# Side-chain swaps in a minibinder for 3'-phosphatase, 5'-polynucleotide kinase

The target is 3'-phosphatase, 5'-polynucleotide kinase, possibly a single domain of it.

Target sequence: MAKLSGGLNNWYVVPVKHPQRKEQEPYQAECEDIIQALGMTFDEGCAFKALWRNAAARMGNGKPGNTAVYDAEKLVHYANRILAKEKLASELFPDPATNVNTVGSYWHHTNNGKPHFTKEFSFIEIVYKDERDEIYSYNFNQLSEIKWNWVHRYRITY

Starting binder: DDDDDDDRRRRRRRRLREFVRIMNRAQDKMTSLFFSDIPGEKDEALELIDDLIEFLEERKDEFGLIGRIALDYVEEIKDDVEDDDD

Predicted structure:
Amino acid sequence: MAKLSGGLNNWYVVPVKHPQRKEQEPYQAECEDIIQALGMTFDEGCAFKALWRNAAARMGNGKPGNTAVYDAEKLVHYANRILAKEKLASELFPDPATNVNTVGSYWHHTNNGKPHFTKEFSFIEIVYKDERDEIYSYNFNQLSEIKWNWVHRYRITY
Amino acid sequence: DDDDDDDRRRRRRRRLREFVRIMNRAQDKMTSLFFSDIPGEKDEALELIDDLIEFLEERKDEFGLIGRIALDYVEEIKDDVEDDDD
């Protein structure tokens, strides 16, 4: 039988019985899929796991041995680190367009076309649809070398 | 003359951009490995974290305060990964 992508970690899977969109069939949501799809940072993902795990326990699908206090403590720990990082980044790099924050850069997904770039960047990182474990790096003046129809996601550094 | 100061600022900015690129790649790979349900990938995340700490320790003075903050941050993540239960 096909195992859920979580394998041994059943508490990270939840059936979505009543999706908000009527045309969407009921589906199994997996915590890690959401973390990856949103491009969460490590701290965000760990905070999300703590929230998810605690809620799963209240629904009767909890991780054995886990407690609500443990999940709350983990949530606070990661939330505090997120806040501290964002405060520091805001103080050190107040212009978001020139921010050289070493953590928390966001991946952008493309819809099979070149995005409109309003500001010159230092470099762009590209992951292609057919080479998901490879990251390509291009300078701003190399934009014409990018096969935009094959781009899965990109990330910009200014 | 100010030409030497401008060159120093340009070199520092280039080093910072390279640093950001390496950190972003390492963070993305580490995060993907850590949240994977594939056996063994969490151990790979720890290996990558150790490599990143080694890289940062070799270069921590090159980037000043930002480098030292990055090293502290990655060391805290390592502690969390080692303590975390799925």
């Amino acid at each position: 039988m096909a195992k859920l992508s979580g394998g041994l970690n059943n508490w990270y899977v939840v059936p979505v019985k009543h999706p908000q969109r009527k045309e969407q069939e009921p589906y199994q949501a997996e915590c890690e899929d959401i973390i990856q799809a949103l491009g969460m940072t490590f701290d965000e993902g760990c905070a999300f796991k703590a929230l998810w795990r605690n809620a799963a326990a209240r629904m009767g699908n909890g991780k054995p041995g886990n407690t609500a206090v443990y999940d709350a403590e983990k949530l606070v720990h990661y939330a505090n680190r997120i806040l501290a990082k964002e405060k520091l980044a805001s103080e050190l790099f107040p212009d978001p367009a020139t921010n050289v924050n070493t953590v928390g850069s966001y991946w952008h997904h493309t819809n099979n076309g070149k995005p409109h770039f309003t500001k010159e960047f230092s470099f762009i990182e590209i992951v292609y649809k057919d080479e998901r474990d490879e990251i390509y790096s291009y300078n701003f003046n190399q934009l014409s070398e990018i096969k935009w129809n094959w781009v899965h996601r990109y990330r910009i550094t200014y | 003359d100010d030409d030497d100061d401008d060159d120093r600022r340009r070199r520092r900015r280039r080093r910072l951009r390279e640093f950001v690129r390496i950190m972003n790649r390492a963070q993305d790979k580490m995060t993907s490995l850590f949240f994977s349900d594939i056996p063994g990938e969490k151990d790979e995340a720890l290996e990558l974290i150790d490599d990143l700490i080694e890289f940062l320790e070799e270069r921590k003075d090159e980037f000043g305060l930002i480098g030292r903050i990055a090293l502290d941050y990655v060391e805290e993540i390592k502690d969390d990964v080692e303590d975390d239960d799925d």

Every structure and outcome here is a computed prediction, with no affinity measurement behind it.

## Round 1

The binder swap R13K scores level with the starting design, which remains the running best. In the binder's first helix, R13 has no lasting contact with the target, and lysine only grazes target T98. The swap keeps the positive charge and has little to disturb.

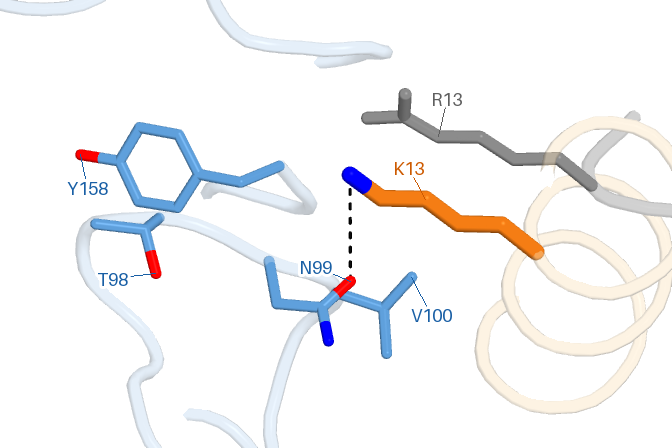
R13K is shown near target T98 and V100, with the old side chain gray, the new one orange and target residues blue. In every panel, a dashed line is a polar contact in that particular model; a bond that most other predictions lack is treated as absent in the text.

## Round 2

V20I/S32R/E75K scores above the start and becomes the running best. In helix 1, the slightly longer I20 rests on target T102, whereas valine rested on T157. S32 merely brushed target Q36, but R32 hydrogen-bonds to it through the binder backbone and reaches target D133. Position 75, in helix 3, stays clear of the target. Binder T31 also gains hydrogen bonds to target Q36 and M40. The helix 1 swaps are the likelier contributors, though neither is tested alone.

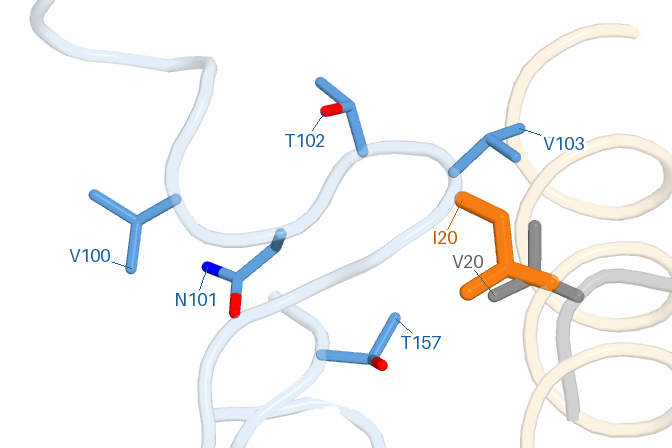
V20I is shown with target V100, T102 and T157.

## Round 3

R17P/R32P/D80E is predicted to destabilize the complex greatly and is dropped. P17 loses arginine's hydrogen bond to target S122, and P32 loses the one to target Q36. Proline lacks a backbone NH, so both probably strain helix 1. In helix 3, E80 still hydrogen-bonds to target H77 and adds Y78, but gives up aspartate's salt bridge to target R81 and its packing on F42. Any of the three could be costly.

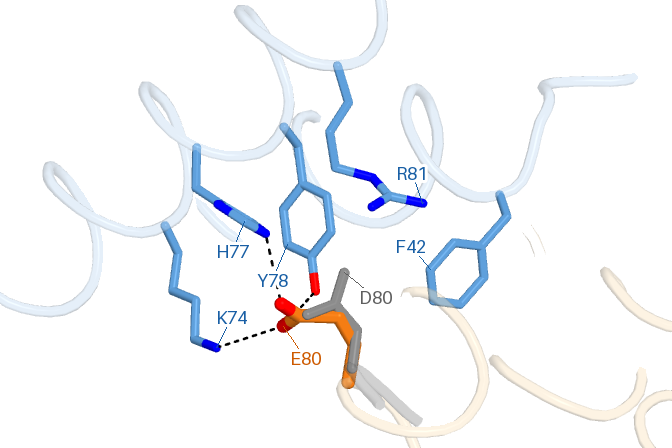
D80E is shown among target F42, H77, Y78 and R81.

## Round 4

Q27W/Y73F/E76L scores below the running best and is set aside. Binder Q27 loses its hydrogen bond to target K85, Y73 its hydrogen bond to target D43, and E76 its salt bridge to target R81. The new aromatic rings lie against target V103, while leucine hardly reaches R81. Greasy contact seems a poor exchange for this set of polar interactions along a charged surface.

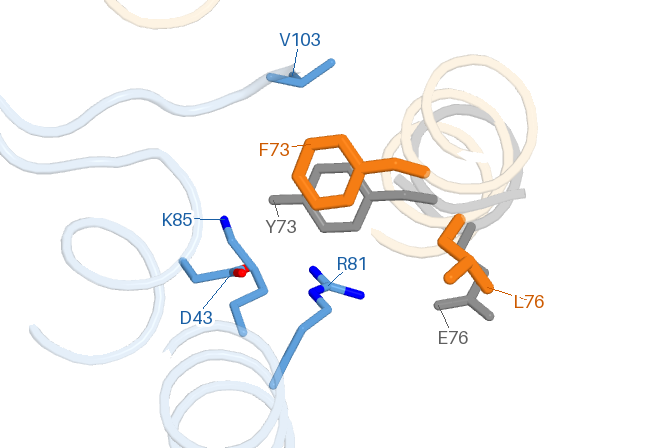
Y73F/E76L is shown with target D43, R81, K85 and V103.

## Round 5

R21Y/D28W/R32L falls far below the running best and is not kept. Binder Y21 leans on target F123 as arginine did, and L32 retains the backbone hydrogen bond to target Q36. The sharpest change is at binder 28, where aspartate formed a salt bridge with target R155 and a hydrogen bond with W107. Tryptophan makes neither, settling against target E134 and I135, and the binder shifts. The lost charge pair is a plausible cause, but is not isolated.

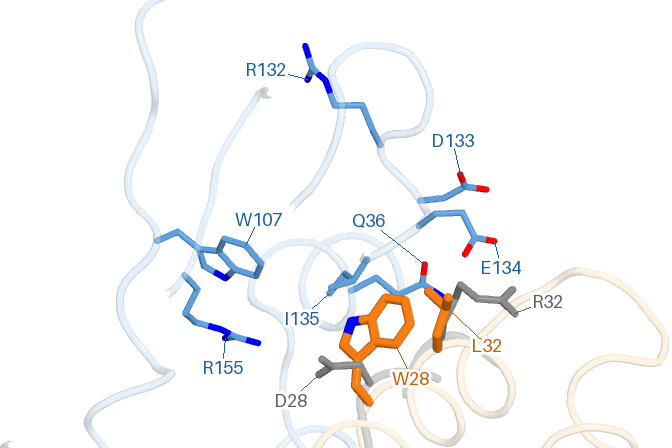
D28W/R32L is shown with target Q36, W107, I135 and R155.

## Round 6

With R25M/F34P/S36I, the complex is predicted to be much less stable, so the running best stands. Binder M25 leaves target I135, and I36, in the loop after helix 1, finds no regular partner. P34 removes an aromatic ring from target F42 and touches target K49 instead. The binder moves, and its T31 and R32 lose their hydrogen bonds to target Q36. Replacing a packed ring with a helix breaker may unsettle this whole end.

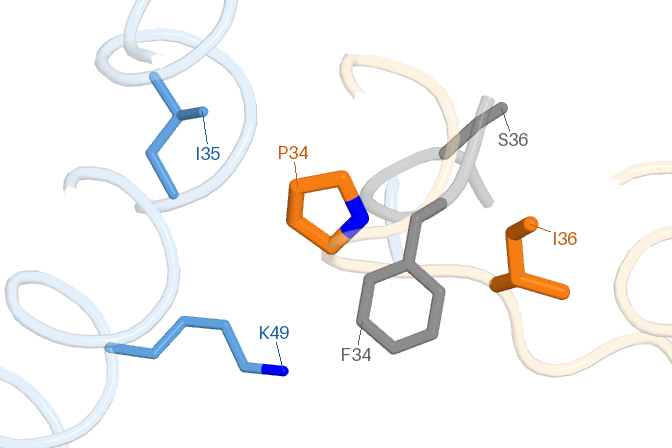
F34P/S36I is shown near target I35 and K49, with the old binder laid onto the new pose.

## Round 7

Y73K/E76K/V81Y scores far below the running best and is discarded. No reliable binding arrangement emerges, so the new contacts cannot be read. Previously, binder Y73 and E76 both met target R81, and binder V81 sat on target F42. Two lysines beside an arginine could be repelled, and tyrosine may crowd the valine's space, but both ideas are conjecture.

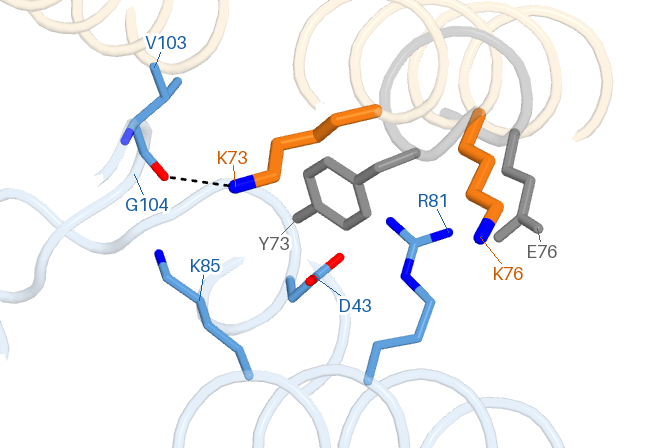
Y73K/E76K is shown with target D43, R81 and K85.

## Round 8

N24Y is predicted to stabilize the complex and is carried into the running best. In the middle of helix 1, asparagine contacted target S105 and R155. Tyrosine packs against target V100 and S105 and hydrogen-bonds to the target backbone at V100, N101 and S105. Binder T31 also settles onto target T41 and F42, although binder D28 loses its bond to target W107. This lone swap earns the credit, probably because tyrosine offers both a broad ring and a far-reaching hydroxyl.

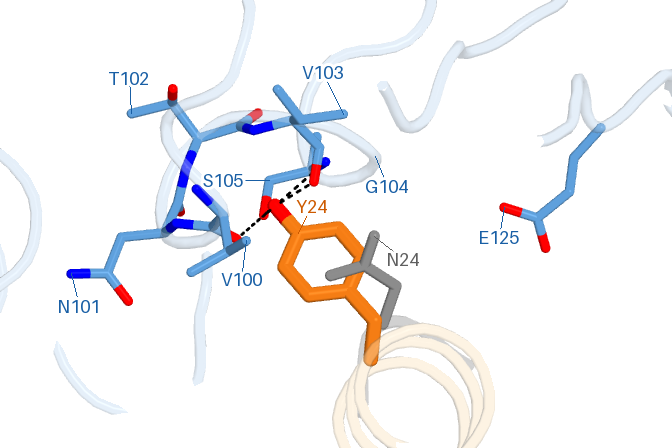
N24Y is shown with target V100, N101 and S105.

## Round 9

R21M/M30W/E76S scores above the running best and replaces it. Binder M21 leaves target F123 for V100, G104 and T157, a largely nonpolar patch that should suit a flexible, uncharged chain. W30 keeps methionine's contact with target F42, now ring against ring. S76 trades a salt bridge with target R81 for hydrogen bonds to it, so a negative charge is not essential there. Earlier in helix 1, binder L16 and R17 gain packing on target F93, and R13 bonds to the backbone of target L92. The three swaps' shares of the gain are unknown.

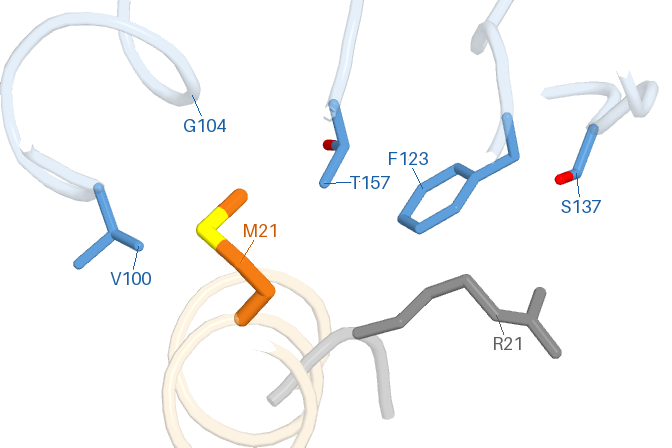
R21M is shown with target V100, G104, F123 and T157.

## Round 10

D37E/K42Q/D85E is predicted to destabilize the complex severely and is left behind. Binder D37 only skimmed target G7, whereas the longer E37 sits near target E30 and E32, where like charges should repel. In helix 2, Q42 loses lysine's faint contacts with target K3 and S5. In the tail, E85 loses a backbone hydrogen bond to target K63. The binder shifts, and its R13 and R17 let go of target L92, F93 and V100. Repulsion may contribute.

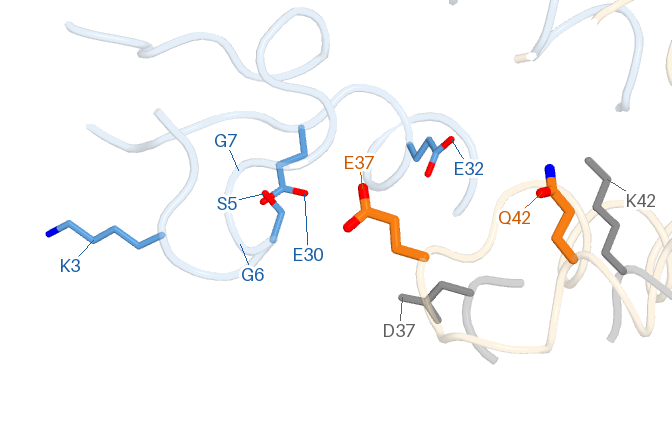
D37E/K42Q is shown with target K3, S5, E30 and E32.

## Round 11

R32I alone scores far below the running best, so arginine stays. By now, binder R32 hydrogen-bonds to the backbone of target I35 and M40 and to Q36, and lies across G39. Isoleucine keeps only the bond from its own backbone to Q36 and touches target R153. A long hydrogen-bond donor seems well matched to this helix end and loop, and a short, branched hydrocarbon cannot stand in for it.

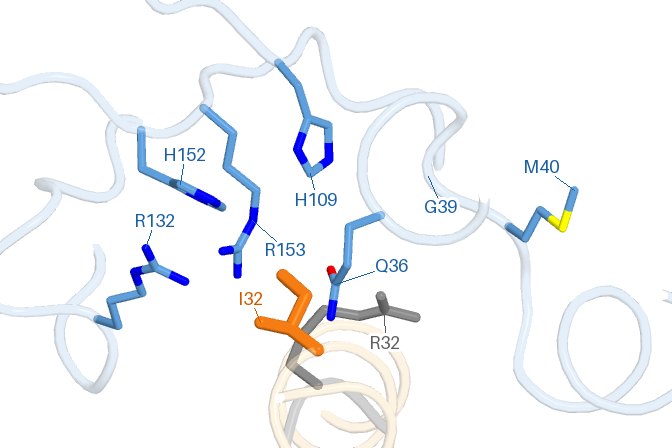
R32I is shown with target Q36, G39, M40 and R153.

## Round 12

R13K/M21I/R32W lands below the running best and is not adopted. Binder K13 loses the bond to target L92 that arginine has acquired since round 1. I21 holds target V100 and T157 but misses G104. W32 hydrogen-bonds to target Q36 and packs on D133, yet lacks arginine's bonds to the I35 and M40 backbone. The drop is milder than with R32I, perhaps because tryptophan can still donate a hydrogen bond, though the other swaps blur the comparison.

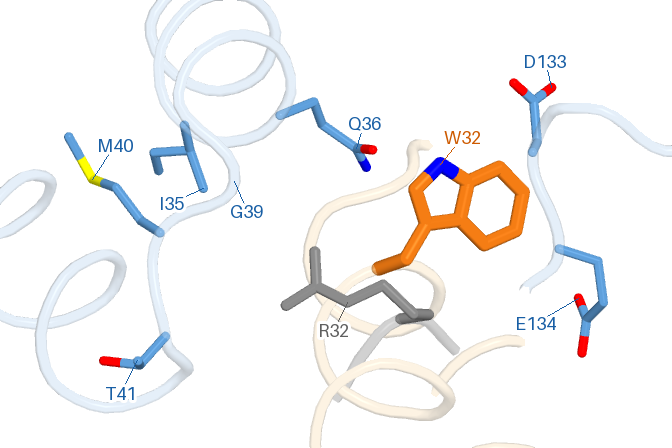
R32W is shown with target I35, Q36, M40 and D133.

## Round 13

For T31S, the prediction is a large destabilization, and threonine is retained. Serine still touches target T41 and F42, and even adds a hydrogen bond to the F42 backbone, so the local contacts do not explain the drop. Farther along the helix, binder R13, L16 and R17 lose contacts with target L92, F93 and V100. Threonine's exact shape may help seat the helix.

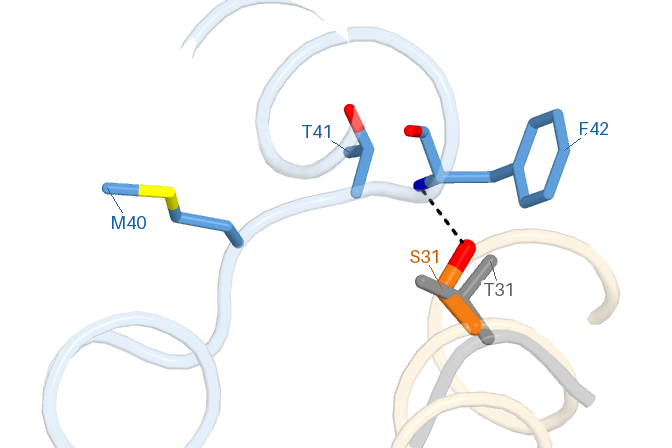
T31S is shown with target M40, T41 and F42.

## Round 14

D4S/R17P/T31V scores far below the running best and goes no further. Binder position 4 is away from the target before and after. V31 keeps contact with target F42 but not T41. P17 lies on target S122 and F123 rather than F93 and V100, and the binder shifts, with its L16 and I20 also leaving F93. Proline may distort the helix, but round 13 shows that position 31 is sensitive too.

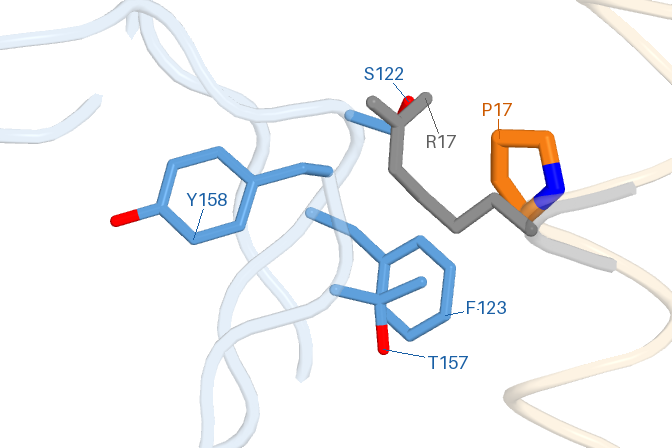
R17P is shown with target S122, F123 and T157, with the old binder laid onto the new pose.

## Round 15

D86P makes no clear difference to predicted stability, and the running best is unchanged. The binder's terminal aspartate has only fleeting contacts, including target K49 and K63, and proline has similarly light ones around target F42 and Y78. This chain end is probably too loosely held to matter much.

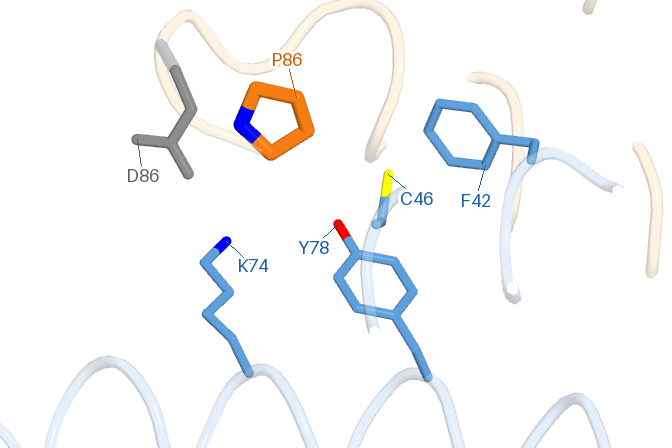
D86P is shown near target F42, C46, K74 and Y78, with the old binder laid onto the new pose.

## The final design

The best design comes from round 9 and carries V20I/R21M/N24Y/M30W/S32R/E75K/E76S. It scores far above the start, with a confidently predicted interface.

Final binder: DDDDDDDRRRRRRRRLREFIMIMYRAQDKWTRLFFSDIPGEKDEALELIDDLIEFLEERKDEFGLIGRIALDYVKSIKDDVEDDDD

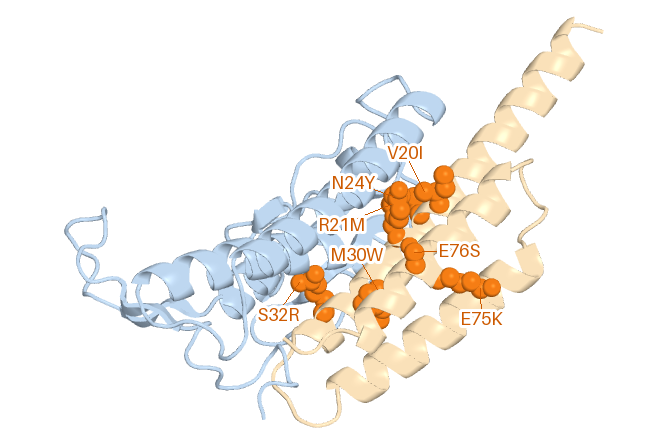
The final complex is shown with the target pale blue, the binder pale orange and side chains that differ from the start as orange spheres.

## What this target wants

The predictions favor a binder whose first and third helices cover two nonpolar patches. Target F42 is surrounded by aromatic rings at binder 30, 34 and 35, small aliphatic chains at 77 and 81, and threonine at 31. Target F93 and V100 take nonpolar packing from binder L16, I20, M21 and the long chain of R17.

Single swaps give the firmest guidance. They favor tyrosine over asparagine at binder 24, for packing plus hydrogen bonding; arginine over isoleucine at 32, to reach the target backbone; and threonine over serine at 31. Support is less direct for acids at binder 28 and 80, facing target R155 and R81, and for tyrosine at 73 and serine at 76 beside target R81.

Swaps made in groups suggest avoiding proline within helix 1, lysines facing target R81, a longer acid near target E30 and E32, and greasy replacements for hydrogen-bonded or charge-paired residues.